# Substitutions in a minibinder against ribosomal protein uL11

The target is large ribosomal subunit protein uL11 from Aeropyrum.

Target sequence: MVKGSQVKPSTTELLLKAVSAKAPSGDPIHQKIGDLPFEKIVEIAIEKKPDLLAKTLKAAVKTILGSARSIGVTVDGKDPKEVTRQVDEGVYDAVLAKYEEKWEEAEG

Starting binder sequence: SYKERERRRKKKLARKLLKKLKRIYKNGAEDALKEYAKIFKRIAREILNKELVKVYSEQFLEHEKEGDAERAYRLALRILKKVIAQ

A model of the two together, with the target as the first chain:
Amino acid sequence: MVKGSQVKPSTTELLLKAVSAKAPSGDPIHQKIGDLPFEKIVEIAIEKKPDLLAKTLKAAVKTILGSARSIGVTVDGKDPKEVTRQVDEGVYDAVLAKYEEKWEEAEG
Amino acid sequence: SYKERERRRKKKLARKLLKKLKRIYKNGAEDALKEYAKIFKRIAREILNKELVKVYSEQFLEHEKEGDAERAYRLALRILKKVIAQ
């Protein structure tokens, strides 16, 4: 924790903690550091709502997926780029529907 | 195509239901929750796929159980706005 103020965890820190990794991959394309279920990505998106510019849960989730990709975290055993395409195609709509009220009511 | 005609049909119905939903909300009808339930039944039957029906019906039923007309309204509103935007 940084002295003199409360510091909220970054998206990277939340992702690293979730996969129990100490640092991002030095080579995210070829060296993955862990895998997360899609619902964990949704939970992180809601937690980060005040810090995100996204106006919808789907948009926020895609932002978190981009962060996961950049540090070498896979989602549901897949590259986050593929998961992002599946989100756009509606594959995850039922999962997202479970969290829409929580997103709407979250501060941010 | 068949998919595009279904999408347009669902959007048209969603706009009609949205107008009705907003009128009920604005007028503050004493039976508002019952009227929202009628609208939700149409949404579930005529607009949503099976997976979404299951998820949203569980949420709507919880709001009914609690007598939470505001959240029942907001749930129906959210669904209809998304369908219209597709």

All structures and binding outcomes here are computed predictions, and none has been measured.

## Trial 1: Glu51→Lys/Leu52→Phe/Tyr56→Glu

With Glu51→Lys/Leu52→Phe/Tyr56→Glu in binder helix 3, predicted binding is sharply reduced. In the parent, meaning the best design so far, Glu51 grazes target Ala94, Leu52 rests against target Asp93 and Ala94, and Tyr56 lies on target Ala97 while hydrogen bonding to target Glu100.

The variant cannot be placed reliably on the target. Replacing the tyrosine with a carboxylate near Glu100 could be repulsive, but the three substitutions cannot be judged separately. The starting design remains the parent.

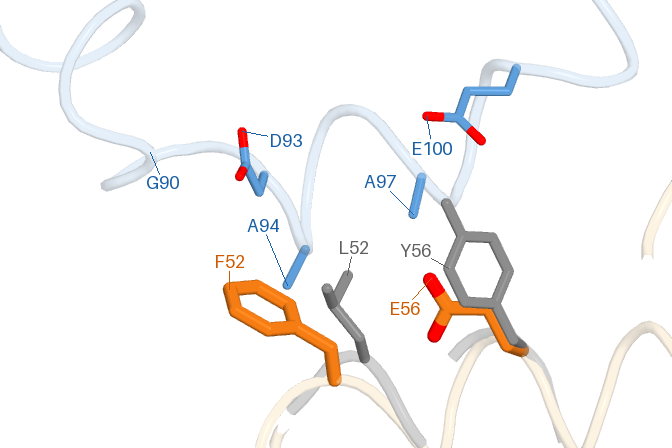
Leu52→Phe and Tyr56→Glu laid onto the parent's pose, with old side chains gray, new ones orange, and target Gly90, Asp93, Ala94, Ala97 and Glu100 blue. Here and below, any dashes link polar atoms that lie close in one sampled model; the text goes by what most predictions agree on, which may be fewer bonds.

## Trial 2: His63→Arg

His63→Arg, in helix 3, gives a poorer predicted binder and is dropped. The histidine's hydrogen bond to target Glu101 becomes a salt bridge, and binder Arg78 gains packing against target Glu104. However, binder Arg71 loses its salt bridge to target Glu105. The longer, charged side chain may disturb its neighbors, so a new salt bridge must be weighed against changes around it.

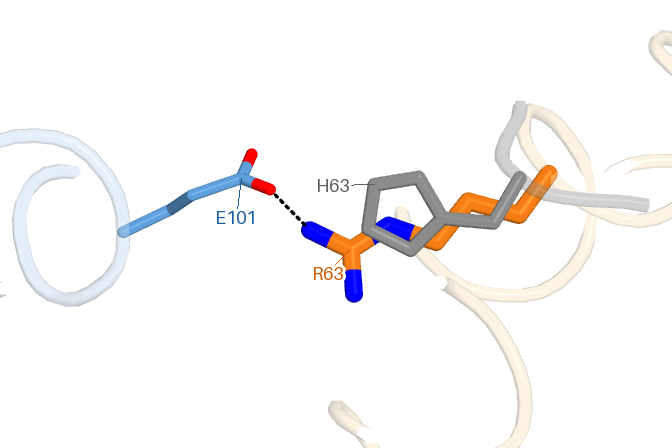
His63→Arg beside target Glu101.

## Trial 3: Tyr56→Trp

The calculation strongly disfavors Tyr56→Trp, and the parent stands. Tyrosine combines a ring that covers target Ala97 with a hydroxyl suited to hydrogen bonding with target Glu100. With tryptophan, no dependable bound arrangement emerges. Its larger ring and differently placed donor probably cannot do both jobs, which suggests that aromatic character alone is insufficient.

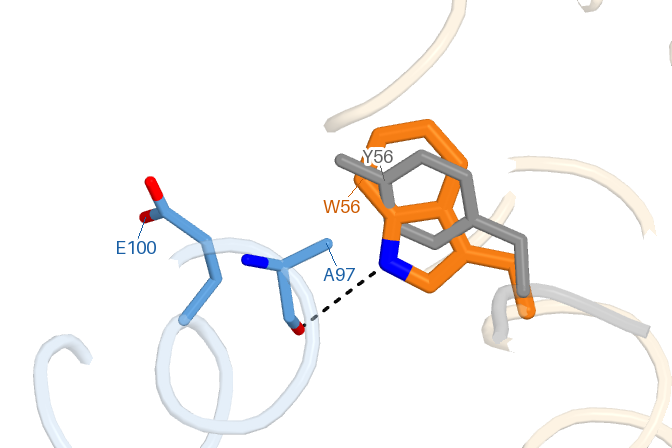
Tyr56→Trp with target Ala97 and Glu100.

## Trial 4: Lys26→Arg

Predicted binding is improved by Lys26→Arg in helix 1. Neither residue makes a lasting contact with the target, and both are positively charged, so the contacts do not explain the gain. This variant becomes the parent.

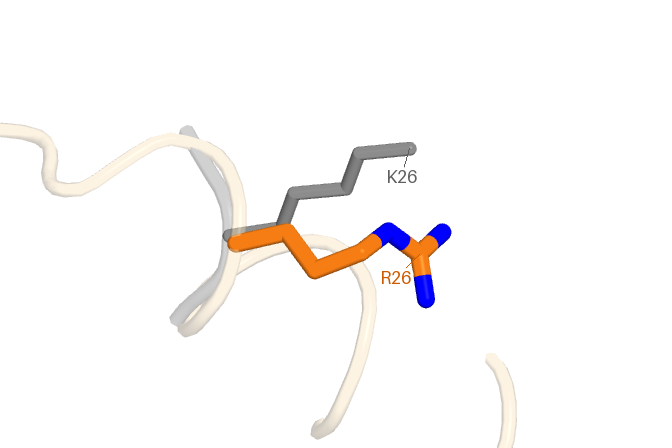
Lys26→Arg, with no target residue close enough to draw.

## Trial 5: Val53→Lys

Computed binding goes down steeply with Val53→Lys, which is discarded. Val53 has no stable target contact, yet the variant lacks a trustworthy bound pose. The position lies in helix 3 next to binder Leu52, so one possibility is that exchanging a compact hydrophobic side chain for a long charged one upsets the packing that supports this helix.

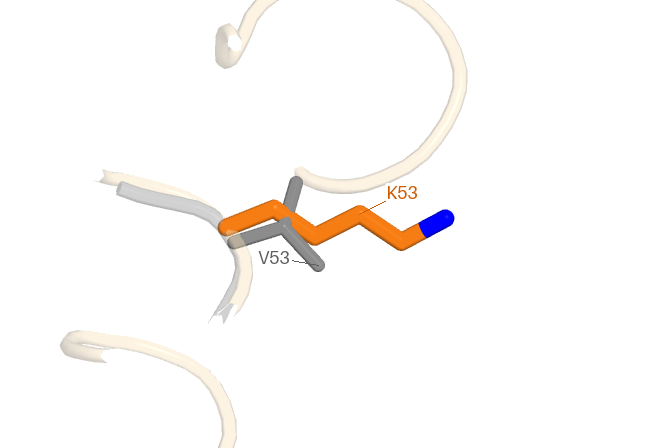
Val53→Lys laid onto the parent's pose, with no target residue nearby.

## Trial 6: Ala29→Gly

The predicted effect of Ala29→Gly is negative, so the parent keeps alanine. This binder loop position has no persistent contact with the target before or after. Glycine allows more backbone freedom and might loosen the connection between helices 1 and 2, though the contacts offer no explanation.

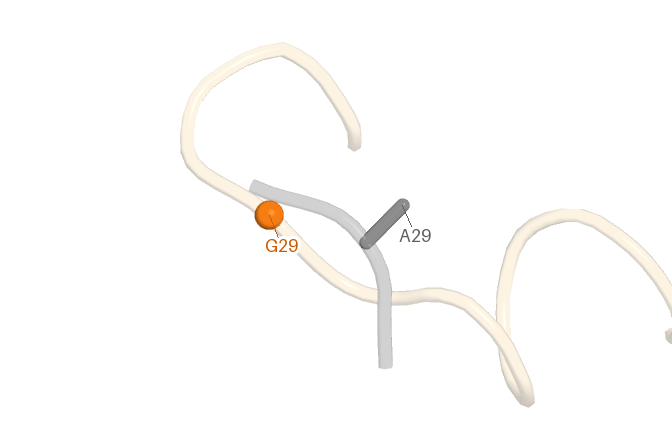
Ala29→Gly, with no target residue within drawing range.

## Trial 7: Arg78→His

Arg78→His, in helix 4, makes a much poorer predicted binder and is rejected. The parent's arginine lies against target Glu100 and Glu101 and forms a salt bridge with Glu104, whereas the variant's placement is uncertain. Histidine is shorter and mostly uncharged at neutral pH, so it probably lacks both the reach and the charge this acidic patch calls for.

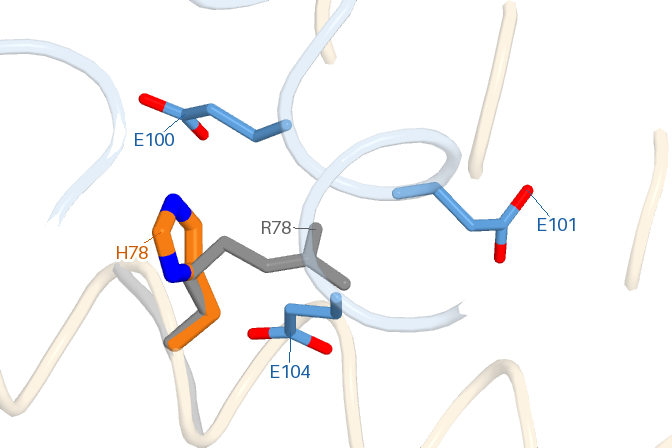
Arg78→His laid onto the parent's pose, near target Glu100, Glu101 and Glu104.

## Trial 8: Lys22→Glu/Ala29→Gly/Asp31→Asn

Computed binding goes up with Lys22→Glu/Ala29→Gly/Asp31→Asn, and all three substitutions pass into the new parent. They sit in helix 1, the following loop and helix 2, respectively. None engages the target consistently in either design, leaving the gain unexplained by contacts.

Ala29→Gly was disfavored alone. Its companions may outweigh its cost or change its effect, but neither can be credited individually.

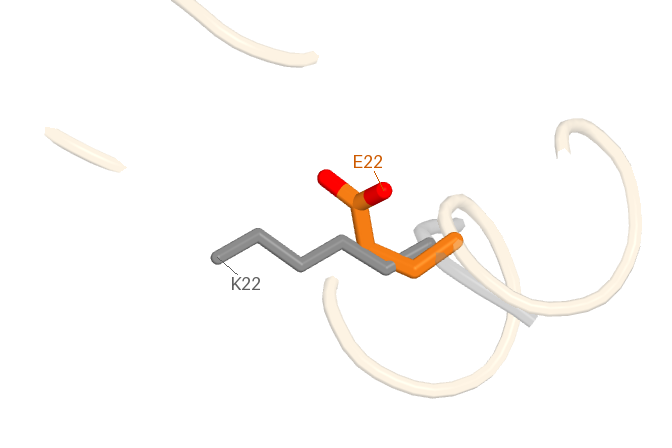
Lys22→Glu, with no target residue near enough to show.

## Trial 9: Arg71→Ser

Arg71→Ser has a large negative predicted effect and is not kept. From helix 4, the arginine leans on target Glu101 and forms a salt bridge with target Glu105. Serine maintains neither contact, presumably because a short, neutral side chain can neither span the gap nor complement the charge.

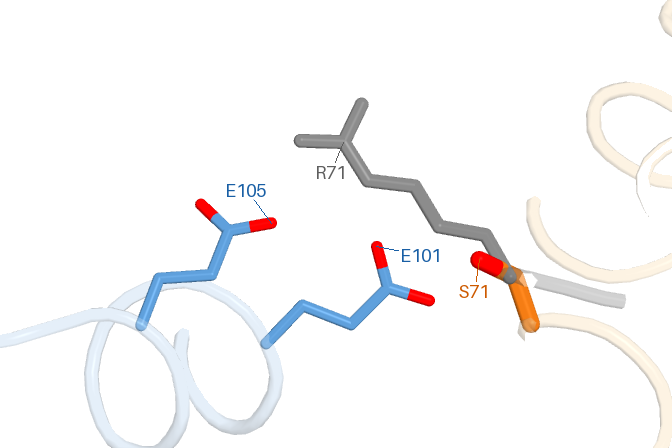
Arg71→Ser opposite target Glu101 and Glu105.

## Trial 10: Leu52→Phe/Tyr56→Val/Lys82→Arg

Predicted binding is greatly reduced by Leu52→Phe/Tyr56→Val/Lys82→Arg, so the parent is retained. All three positions belong to the interface: Leu52 meets target Asp93 and Ala94, Tyr56 meets target Ala97 and Glu100, and Lys82 in helix 4 forms a salt bridge with that same glutamate.

No convincing complex is modelled for the variant. Valine cannot supply the tyrosine's side-chain hydrogen bond, making it a plausible cause, although the other two substitutions may contribute.

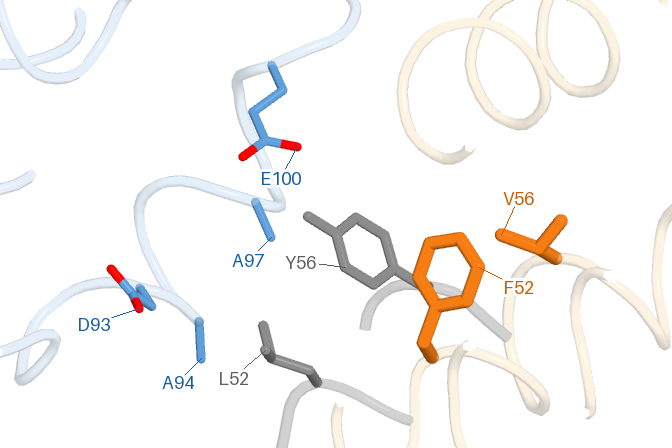
Leu52→Phe and Tyr56→Val laid onto the parent's pose, with target Asp93, Ala94, Ala97 and Glu100.

## Trial 11: Arg71→Glu

Arg71→Glu is heavily disfavored by the calculation and is set aside. It puts a negative charge where arginine contacted target Glu101 and Glu105, and the binder no longer has a well-defined position on the target. Repulsion is likely, but neutral serine also fared badly, so losing the arginine may account for much of the damage.

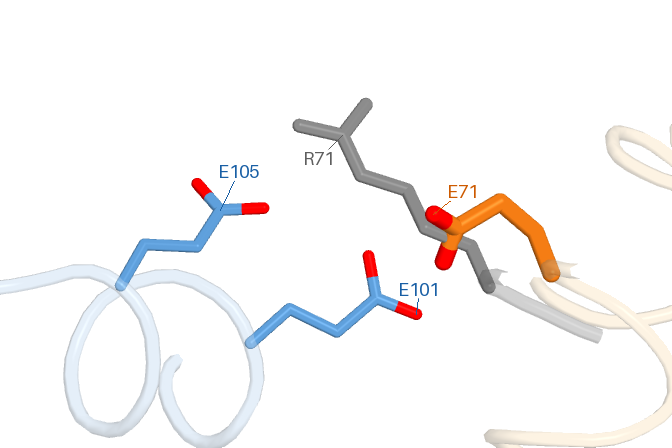
Arg71→Glu with target Glu101 and Glu105.

## Trial 12: Arg74→His

With Arg74→His in helix 4, computed binding goes far down, and the parent stays. Arg74 only brushes target Glu104, and histidine holds no regular contact. Elsewhere, binder Val55 gains packing on target Ala94, but binder Arg78 loses both its packing on target Glu100 and its salt bridge to Glu104.

Arg74 sits one helical turn from Arg78 and may help hold this stretch against the acidic surface. A residue can matter more than its own contacts suggest.

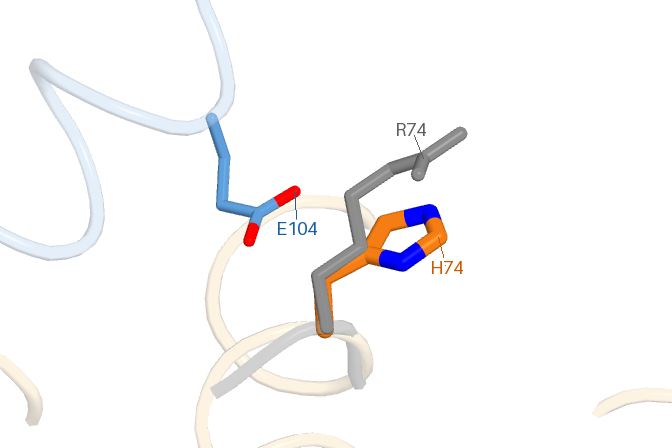
Arg74→His near target Glu104.

## Trial 13: Gln59→Asp

The Gln59→Asp variant is a far poorer predicted binder and is not carried forward. Gln59 reaches from helix 3 to hydrogen bond with the backbone of target Ala97; with aspartate, the complex cannot be modelled with confidence. Aspartate is shorter, lacks the amide donor and brings negative charge toward an acidic surface, any of which could explain the loss.

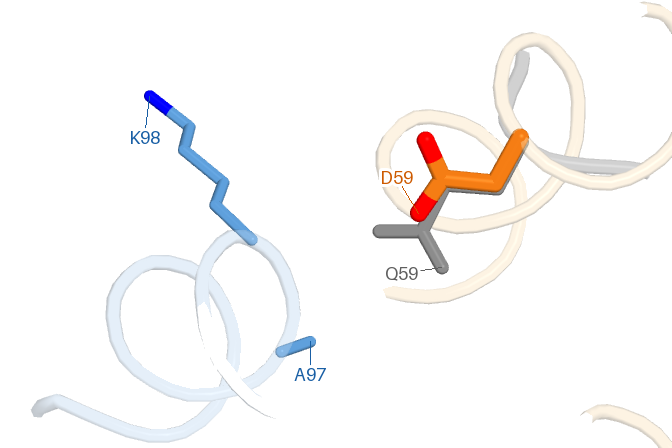
Gln59→Asp laid onto the parent's pose, beside target Ala97 and Lys98.

## Trial 14: Lys82→Ala

Lys82→Ala reduces predicted binding by a wide margin, so lysine stays. Its salt bridge to target Glu100 disappears, and alanine establishes nothing in its place. Since this is a single substitution, it suggests that the charge pair is an important part of the interface.

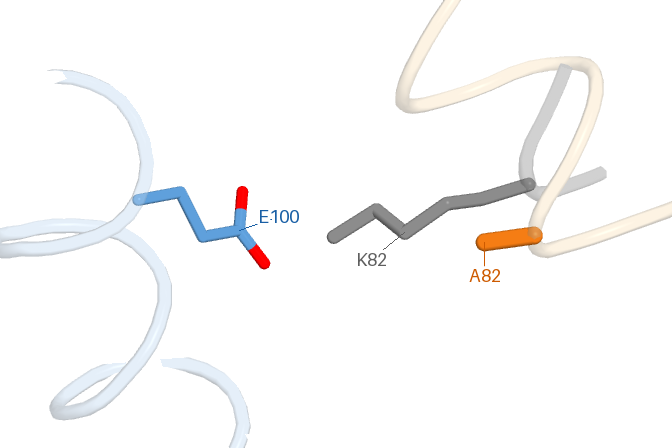
Lys82→Ala opposite target Glu100.

## Trial 15: Glu51→Gln

The calculation disfavors Glu51→Gln, and the parent is unchanged. Both side chains make only glancing contact with target Ala94, so the contacts do not account for the difference. Removing a negative charge from the binder is evidently no guarantee of a gain, even against an acidic site.

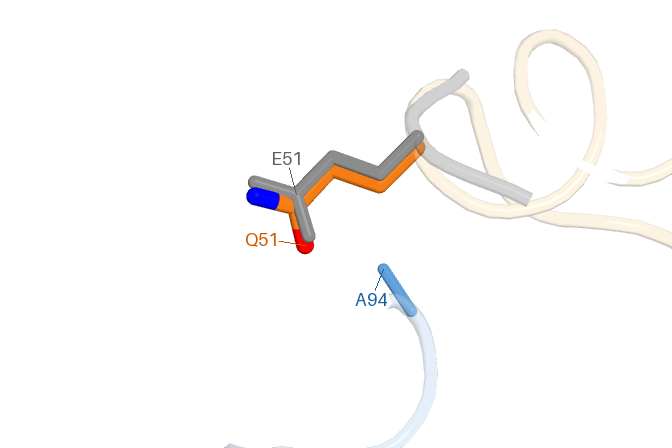
Glu51→Gln beside target Ala94.

## Trial 16: Arg78→His

Arg78→His, now made in the parent that carries the trial 8 substitutions, again has a strongly negative predicted effect and is dropped. Here arginine rests on target Glu100 and pairs with target Glu104, while the histidine variant finds no reliable pose. The same result in two backgrounds supports a need for length and positive charge.

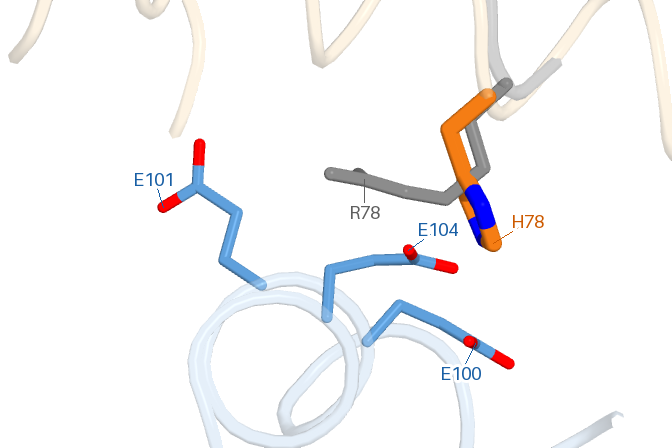
Arg78→His with target Glu100, Glu101 and Glu104.

## Trial 17: Glu70→Lys

Glu70→Lys, in helix 4, yields a better predicted binder and is kept. Neither residue has a sustained target contact, so no direct interaction explains the gain. Reversing the charge next to binder Arg71 may improve longer-range attraction to the target's glutamates.

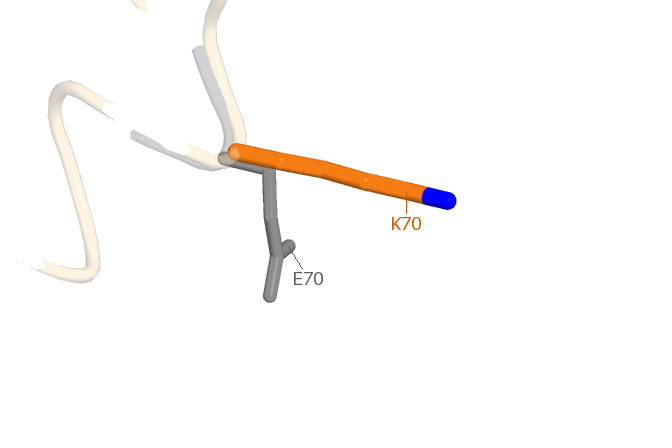
Glu70→Lys, with no target residue close enough to appear.

## The resulting design

The best design is that of trial 17, carrying Lys22→Glu/Lys26→Arg/Ala29→Gly/Asp31→Asn/Glu70→Lys. It is a far better predicted binder than the starting design, and its interface is modelled with confidence, although none of the substituted residues steadily touches the target.

Final binder sequence: SYKERERRRKKKLARKLLKKLERIYRNGGENALKEYAKIFKRIAREILNKELVKVYSEQFLEHEKEGDAKRAYRLALRILKKVIAQ

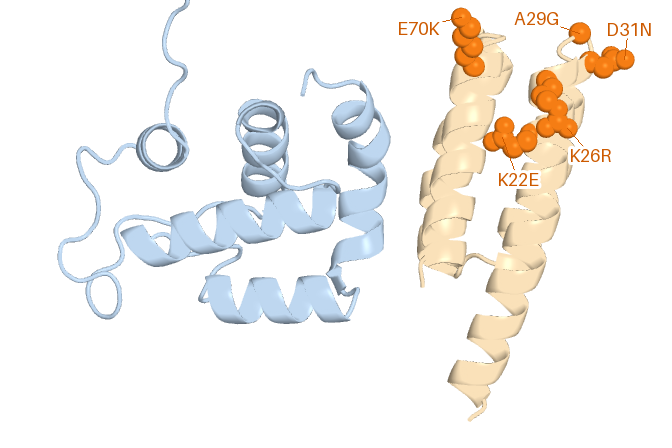
The final complex, with the target pale blue, the binder pale orange and side chains that differ from the start as orange spheres.

## What this target wants from a binder

The predictions favor two binder helices set against a largely acidic helical surface, from target Asp93 to Glu105. Helix 3 supplies packing and hydrogen bonds. Its aliphatic Leu52 covers target Asp93 and Ala94, and Val55 covers target Ala97 and Lys98, though neither was varied alone. Among the residues tried, the calculation prefers tyrosine at 56 for target Ala97 and Glu100, glutamine at 59 for the Ala97 backbone, and histidine at 63 for target Glu101.

On helix 4, the predictions favor long, positively charged side chains. In the final model, binder Arg71 pairs with target Glu105, Arg74 and Arg78 with target Glu104, and Lys82 with target Glu100.

They disfavor shortening or neutralizing these basic residues, placing acids at binder positions 59 or 71, enlarging Tyr56 to tryptophan or His63 to arginine, and putting lysine at 53. The predicted gains come from keeping the contacting residues and changing positions outside the direct interface, where each substitution still needs to be evaluated in context.